The target was a Nudix hydrolase domain-containing protein from the fungus Auricularia subglabra, and the sequence used may represent just one domain of it. The binding site spanned a helix with charged side chains, strands bearing aromatic and aliphatic residues, and several surrounding loops.

Target sequence: MSGDRVRPVPTAFSSEIYELPACWSPLDLIVGAGTIILDPGLDNVLVVYDKDSKVYHLPWAVHNRQDIGEFVRSPFDAIMKETGLVVEKHPLPMVERYYKNPEARDWRELQADTKLAYPCTTDPFYTSFDIFWSPLPGAENSPWLDSRQRMLMWFACRKISGSPSSENMAFMPLADAEKKLQDQEYPDTGGLGALRQLVDILAKLRQSPPPPPGS

The binder was a nanobody of 126 residues, numbered here sequentially along the chain rather than by an antibody scheme.

Starting nanobody: EVQLVESGGGLVQPGGSLRLSCAASGRTLSDYTTAWFRQAPGQEREFVAGINSYDNRTLYADSVRGRFTNSRDNSKNTLYLQMNSLRAEDTAVYYCAADPGSYSFSLSLPNLFDYWGQGTLVTVSS

Predicted structure:
Amino acid sequence: MSGDRVRPVPTAFSSEIYELPACWSPLDLIVGAGTIILDPGLDNVLVVYDKDSKVYHLPWAVHNRQDIGEFVRSPFDAIMKETGLVVEKHPLPMVERYYKNPEARDWRELQADTKLAYPCTTDPFYTSFDIFWSPLPGAENSPWLDSRQRMLMWFACRKISGSPSSENMAFMPLADAEKKLQDQEYPDTGGLGALRQLVDILAKLRQSPPPPPGS
Amino acid sequence: EVQLVESGGGLVQPGGSLRLSCAASGRTLSDYTTAWFRQAPGQEREFVAGINSYDNRTLYADSVRGRFTNSRDNSKNTLYLQMNSLRAEDTAVYYCAADPGSYSFSLSLPNLFDYWGQGTLVTVSS
Repeated sequence: MSGDRVRPVPTAFSSEIYELPACWSPLDLIVGAGTIILDPGLDNVLVVYDKDSKVYHLPWAVHNRQDIGEFVRSPFDAIMKETGLVVEKHPLPMVERYYKNPEARDWRELQADTKLAYPCTTDPFYTSFDIFWSPLPGAENSPWLDSRQRMLMWFACRKISGSPSSENMAFMPLADAEKKLQDQEYPDTGGLGALRQLVDILAKLRQSPPPPPGS
Repeated sequence: EVQLVESGGGLVQPGGSLRLSCAASGRTLSDYTTAWFRQAPGQEREFVAGINSYDNRTLYADSVRGRFTNSRDNSKNTLYLQMNSLRAEDTAVYYCAADPGSYSFSLSLPNLFDYWGQGTLVTVSS
């Protein structure tokens, strides 16, 4: 018990992520960015192990409230500083929903699917909302955890050069990373969702390569 | 722009205790990621303890876990490092550091921190 934190029953603040409309204090919402950092071949992704929480996750950082004009840039810069890697944002098409049968008379009969929207962009390709668990304030040895909502915008990146700055992070195949993020007591649900979306996009690109310029 | 001033260093016998303070001015520490580092003669700065701006969790170096306690008093804008069961290898200059950024898995790299105090010497000697 003392070395392992127990997740409490979700509070009204954490449970409201699934009900709309939702209202939180700014102190109960973490806003930031996450990155999926691929090797140059796009086959492996950087995964991080947090030794203190014993959780595998993808790199992320909180928006710096001291620098409101740098809302998106400051979390990205912190991730690059922490990993020690030189990376470049990887352009992706956006996933766009469409309806195969838009003239259906009953909404339950609508058949939605997805397609890739071009041109490719380096904008965030995914947004996640999940619960961030932390020790209770002022009660470090409590068996209970505090919860806050976490919203992250996700970027795809490629490693250009450098080596991971810590032994607690490593590149691994995309499928292995997905399993690591899922198969643990406290899954990284935001990072897992982003990774799955990226894998789907990459698979679709292999099947239907982008149109050539000028098409 | 935060200014950090350490105090509380001194000479102590092995097995003794000491409490370091890091008083901050200019900015509120609760918005900063903060850490203690130490540097023995001829050595690089070594991470001791730290806490991310968004987190309640203190991270400790393995060499001090269970002996040192990091804490923050927001009403006084001050960090504390309670050092118990001191050993000769704990002899070093101790630095307080702060950074407005946040980090998801490691605070152990000195280059993550933009603001540093001037240090306070701790000597553990018979």

All structures and binding effects described here were computed, not measured, and may be mistaken.

In the starting model, the nanobody's CDR3 loop lay against the helix carrying target Lys81 and Glu82. CDR2 reached a hydrophobic patch formed by target Trp60, Val62 and Phe132, along with the loops around Asp52 and Pro135. CDR1 met target Arg65 and Gln66. Each mutant was compared with its parent, meaning the best design up to that point.

## Mutant 1: positions 54 and 59

Changing Tyr54 to Glu and Leu59 to Asn, both in CDR2, was strongly disfavored by the calculation. In the parent, Tyr54 rested against target Trp60, Val62 and Phe132, with its backbone hydrogen-bonded to target Arg148, while Leu59 touched target Asp52. The mutant could not be placed on the target with confidence. A carboxylate is generally a poor replacement for an aromatic ring in a hydrophobic patch, but the effects of the two substitutions could not be separated.

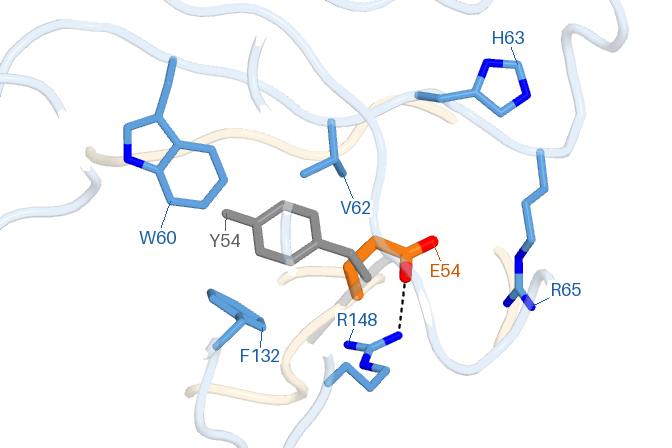
Tyr54 to Glu near target Trp60, Val62, Phe132 and Arg148, with the old side chain in gray, the new one in orange and target residues in blue. Only one of the repeated predictions is pictured each time, with dashes for its possible hydrogen bonds; the discussion ignores those that don't recur across predictions.

## Mutant 2: position 111

Asn111 to Arg, in CDR3, was expected to enhance affinity greatly. The asparagine had only grazed target Lys81, whereas the arginine hydrogen-bonded to the backbone of target Lys81 and Glu82. These residues lie near the end of a helix, where carbonyl oxygens are often free, and a long, positively charged hydrogen-bond donor plausibly suited them.

Elsewhere, binder Phe105 gained contact with target Asp50. The salt bridges from binder Arg57 to target Asp50 and from binder Arg65 to target Asp52 disappeared, as did a hydrogen bond from binder Ser104 to target Glu82. Despite those losses, this mutant became the parent.

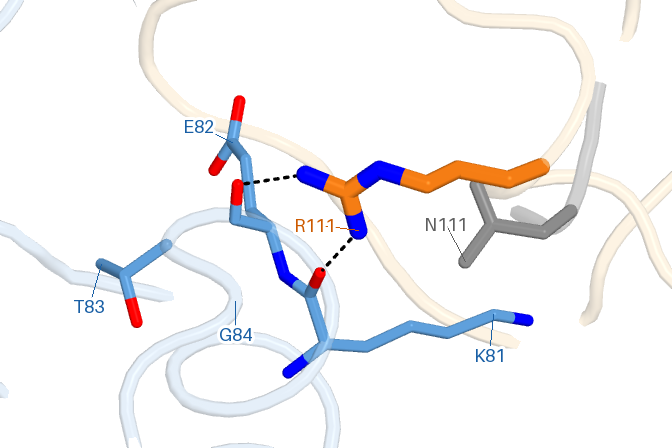
Asn111 to Arg beside target Lys81, Glu82, Thr83 and Gly84.

## Mutant 3: positions 105 and 114

With Phe105 to Met and Asp114 to Trp in CDR3, the mutant underperformed badly in silico. Phe105 had nestled among target Val48, Asp50, Glu82, Thr83, Asn168 and Met169, and Asp114 had formed a salt bridge with target Lys81. No reliable binding arrangement emerged. Methionine lacks the flat, rigid face of phenylalanine, and tryptophan has no charge to pair with lysine, so either substitution could have been responsible.

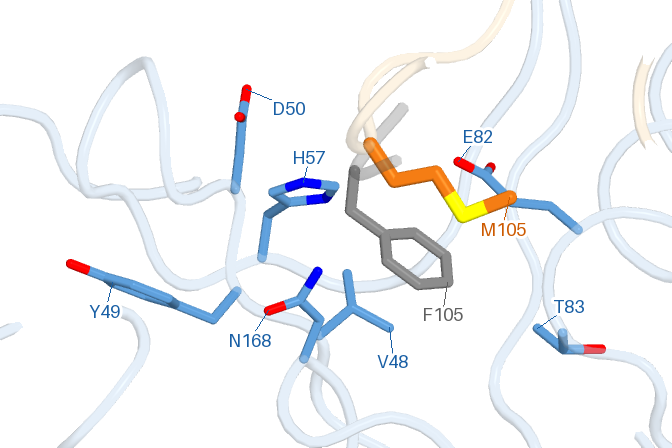
Phe105 to Met, laid onto the parent's pose, among target Val48, Asp50, His57, Glu82, Thr83 and Asn168.

## Mutant 4: positions 28 and 102

Thr28 to Met in CDR1, together with Ser102 to Asp in CDR3, was expected to reduce affinity sharply. Thr28 had made only marginal contact with target Gln66, while Ser102 had hydrogen-bonded to the backbone of target Val62. The mutant's position on the target was uncertain. Aspartate cannot normally donate a side-chain hydrogen bond as serine does, and it is costly to bury. That was a possible explanation, although the methionine may also have contributed.

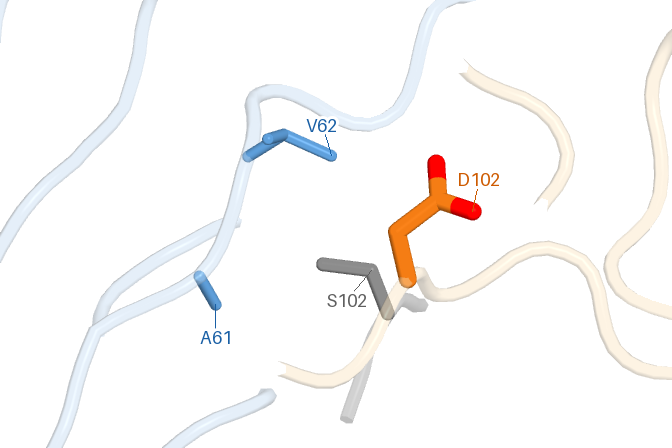
Ser102 to Asp next to target Ala61 and Val62.

## Mutant 5: positions 103 and 111

The calculation heavily disfavored the CDR3 pair Tyr103 to Ser and Arg111 to Pro. Tyr103 had lain against target Ala78, Lys81 and Glu82 and hydrogen-bonded to Lys81, while Arg111 had bonded to the backbone of the same helix. No convincing complex was obtained. Serine offers little packing surface, and proline donates no hydrogen bonds and restricts the backbone, so both substitutions probably loosened the modelled hold on the helix.

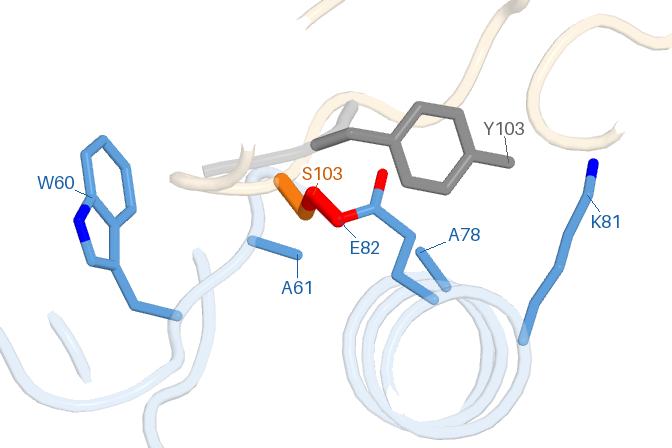
Tyr103 to Ser near target Trp60, Ala78, Lys81 and Glu82.

## Mutant 6: position 54

Tyr54 to Thr, made alone, underperformed the parent in silico by a wide margin. Threonine still touched target Trp60, Val62 and Phe132 and kept the backbone hydrogen bond to target Arg148. Binder Asp55 gained contact with target Phe132, and binder Ser104 recovered its bond to target Glu82. However, binder Tyr103 and Phe105 lost their packing against target Lys81 and Thr83, respectively.

The partners of position 54 were unchanged, so they did not explain the result. A small side chain presumably covered far less of the patch than the ring had.

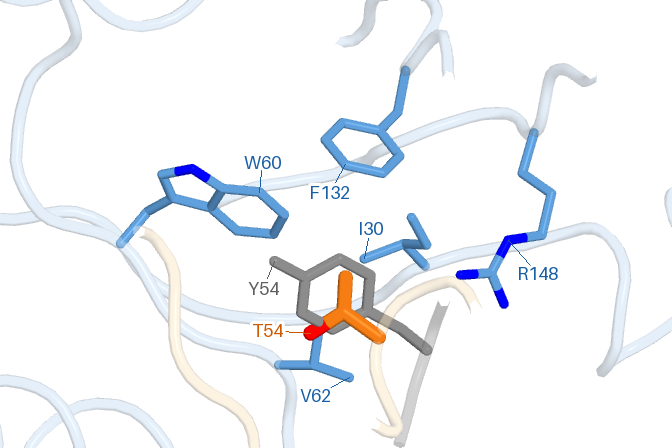
Tyr54 to Thr with target Ile30, Trp60, Val62, Phe132 and Arg148.

## Mutant 7: position 54

Tyr54 to Arg was expected to reduce affinity substantially. Arginine retained the contacts with target Trp60 and Val62 and the backbone bond to target Arg148, but it missed target Phe132, which binder Asp55 now touched. Binder Arg57 and Arg65 regained their salt bridges. Meanwhile, binder Tyr103 lost its hydrogen bond to target Lys81, and binder Ser104 and Phe105 lost packing against target Trp60 and Thr83, respectively.

Together with the glutamate and threonine mutants, this suggested that the patch preferred a broad, uncharged ring and that length alone was insufficient.

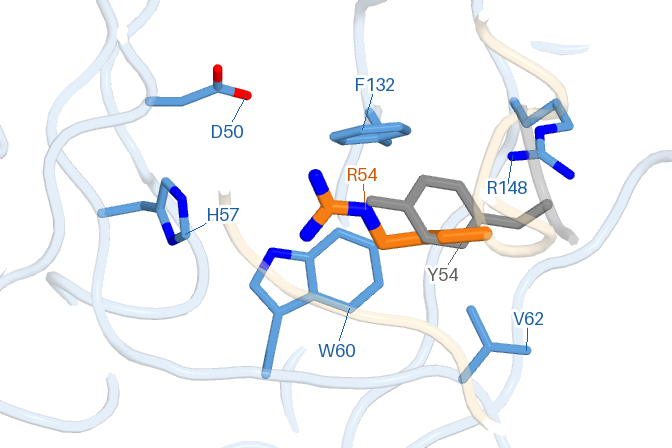
Tyr54 to Arg with target Asp50, His57, Trp60, Val62, Phe132 and Arg148.

## Mutant 8: position 112

Leu112 to Val, in CDR3, was strongly disfavored by the calculation. Leucine had packed against target Lys81 and Glu82, with its backbone hydrogen-bonded to Lys81. Valine kept that bond and the Glu82 contact but no longer packed against the lysine. Binder Pro100 gained contact with target Asn64, while binder Ser102 lost its bond to target Val62, and binder Tyr103 and Phe105 lost some packing on the helix.

Lysine has a hydrocarbon stem beneath its charged tip. Leucine apparently had the reach to cover that stem, and shortening it may have unsettled the rest of the loop.

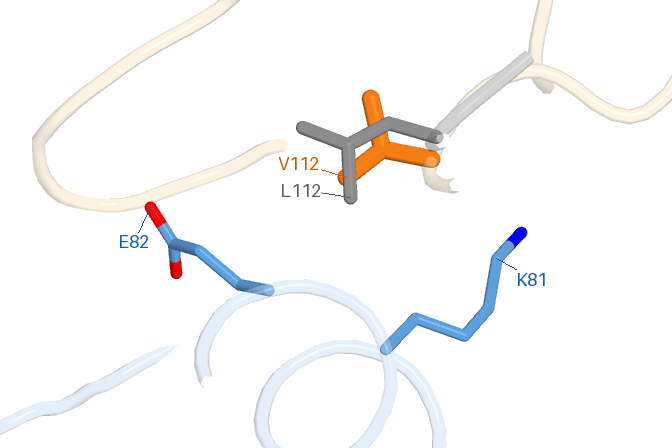
Leu112 to Val beside target Lys81 and Glu82.

## Mutant 9: position 100

The CDR3 mutant Pro100 to Ser underperformed in silico. Proline had only brushed target Asn64 and Gln66, whereas serine made a hydrogen bond to Asn64. Binder Arg65 and Ser104 also recovered their interactions with target Asp52 and Glu82, respectively. Against this, binder Asp31 lost its salt bridge to target Arg65, and binder Phe105 lost contact with target Thr83. The new hydrogen bond brought no net benefit, perhaps because proline's rigidity had helped shape CDR3.

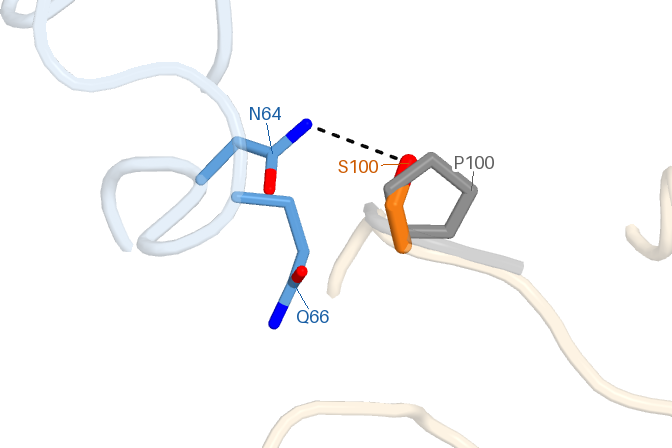
Pro100 to Ser near target Asn64 and Gln66.

## Mutant 10: position 100

Pro100 to His was disfavored by the calculation. Histidine packed against target Gln66, but binder Tyr32 lost its own contact with that residue. Binder Tyr103 also lost its hydrogen bond to target Lys81, and binder Leu112 its packing on target Glu82. Both replacements for proline had thus added a direct contact and fared worse, which was consistent with a mainly conformational role for this residue.

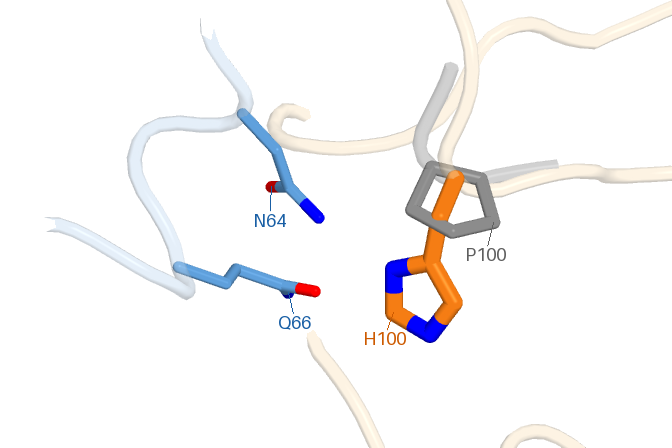
Pro100 to His near target Asn64 and Gln66.

## Mutant 11: position 112

A large reduction in affinity was expected for Leu112 to Ala. Alanine removed most of the side chain that had covered target Lys81 and Glu82, and the mutant had no dependable pose. Because this substitution was made alone, it reinforced the inference from valine that the helix needed enough nonpolar surface at this position.

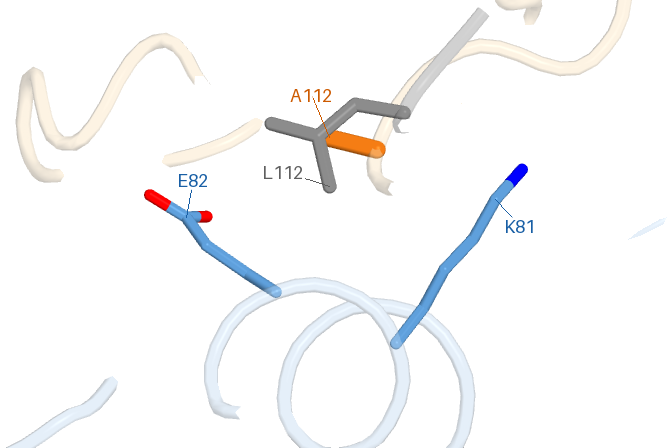
Leu112 to Ala beside target Lys81 and Glu82.

## Mutant 12: positions 55 and 112

Combining Asp55 to Ile in CDR2 with Leu112 to Trp in CDR3 gave a mutant that severely underperformed in silico. Asp55 had lain at the fringe of target Phe132, Ser134 and Arg148, while Leu112 had rested on the target helix. The calculation did not settle on a trustworthy complex. Tryptophan may have been too bulky for leucine's place, or isoleucine may have disturbed the CDR2 turn, and the pairing left both possibilities open.

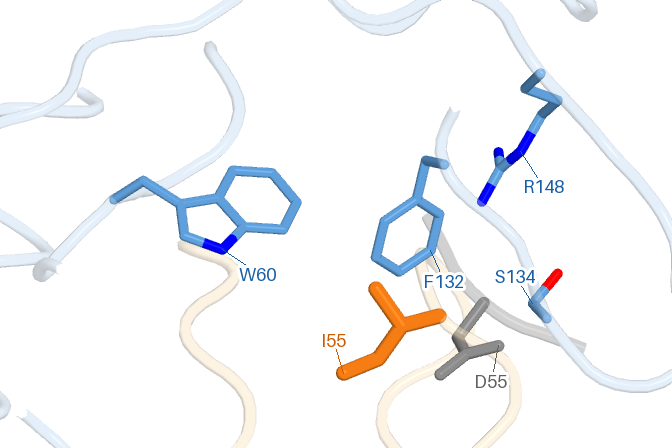
Asp55 to Ile near target Trp60, Phe132, Ser134 and Arg148.

## Mutant 13: positions 56 and 59

Asn56 to His with Leu59 to Val, both in CDR2, outperformed the parent in silico. Histidine preserved the asparagine's hydrogen bond to the backbone of target Pro135, and it added packing against target Pro137 and a hydrogen bond to target Asp146. Valine touched target Asp52, as leucine had. Binder Arg57 and Arg65 both gained salt bridges to that aspartate.

An imidazole ring can lie against proline while hydrogen-bonding through its nitrogens, and the smaller valine may have left room for the arginines. Neither substitution was tested alone, so the gain belonged to the pair. Both were carried into the new parent.

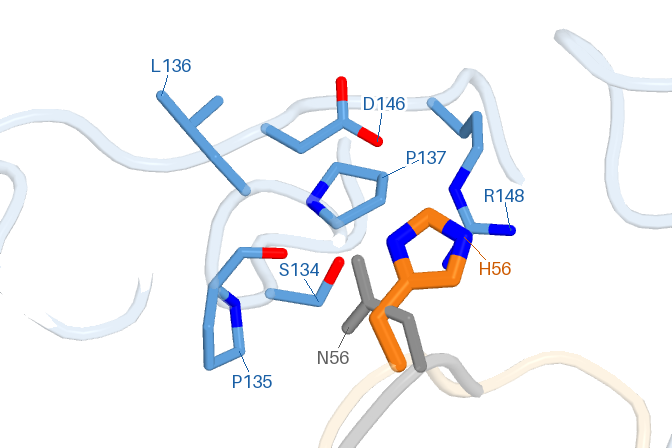
Asn56 to His near target Ser134, Pro135, Pro137, Asp146 and Arg148.

## Mutant 14: positions 104 and 112

Ser104 to Thr plus Leu112 to Glu, both in CDR3, was expected to reduce affinity markedly. Ser104 had fitted against target His57 and Trp60, hydrogen-bonding to both, with its backbone also bonded to target Glu82. Leu112 had covered target Lys81 and Glu82. The mutant's placement was unreliable. Threonine's extra methyl group may have crowded a tight site, while glutamate put a negative charge near target Glu82 in place of nonpolar packing. Their separate effects remained unknown.

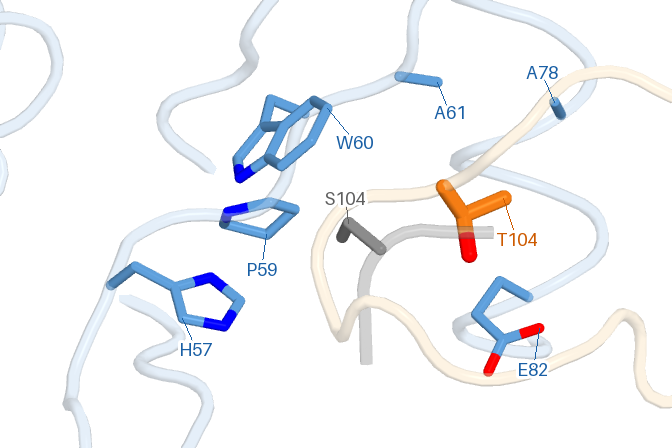
Ser104 to Thr among target His57, Pro59, Trp60, Ala78 and Glu82.

## The resulting design

The best design overall was mutant 13, which carried Asn56 to His, Leu59 to Val and Asn111 to Arg. It far outperformed the starting nanobody in silico, although its predicted interface was only moderately confident.

Final nanobody: EVQLVESGGGLVQPGGSLRLSCAASGRTLSDYTTAWFRQAPGQEREFVAGINSYDHRTVYADSVRGRFTNSRDNSKNTLYLQMNSLRAEDTAVYYCAADPGSYSFSLSLPRLFDYWGQGTLVTVSS

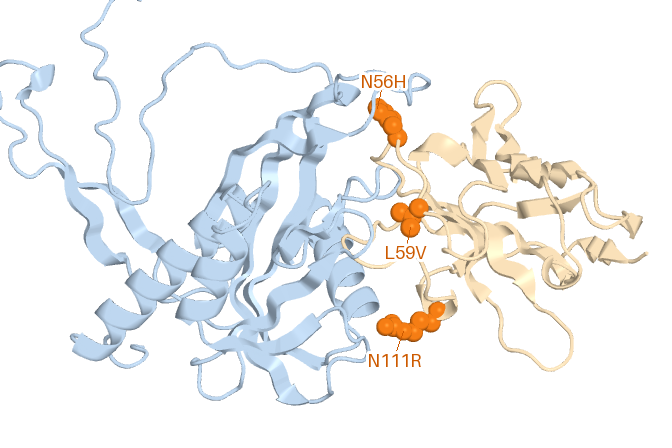
The whole final complex, with the target in pale blue, the binder in pale orange and the side chains that differ from the start as orange spheres.

## What the predictions favored

At the target's Lys81 and Glu82 helix, the predictions favored a long, positive hydrogen-bond donor at binder position 111 and the nonpolar reach of leucine at 112. The best design also kept binder Tyr103 against this helix, Asp99 and Asp114 paired with target Lys81, Phe105 against target Val48 and Met169, and small serines at 102 and 104. Support for those residues was weaker, since none was changed alone.

On the CDR2 side, the predictions favored the aromatic ring of binder Tyr54 over target Trp60, Val62 and Phe132. They also favored binder His56, reaching target Pro137 and Asp146, in combination with Val59 beside target Asp52.

The substitutions to avoid, by these calculations, were small or charged residues at binder position 54, shorter side chains at 112, and replacement of Pro100, even where that added a contact.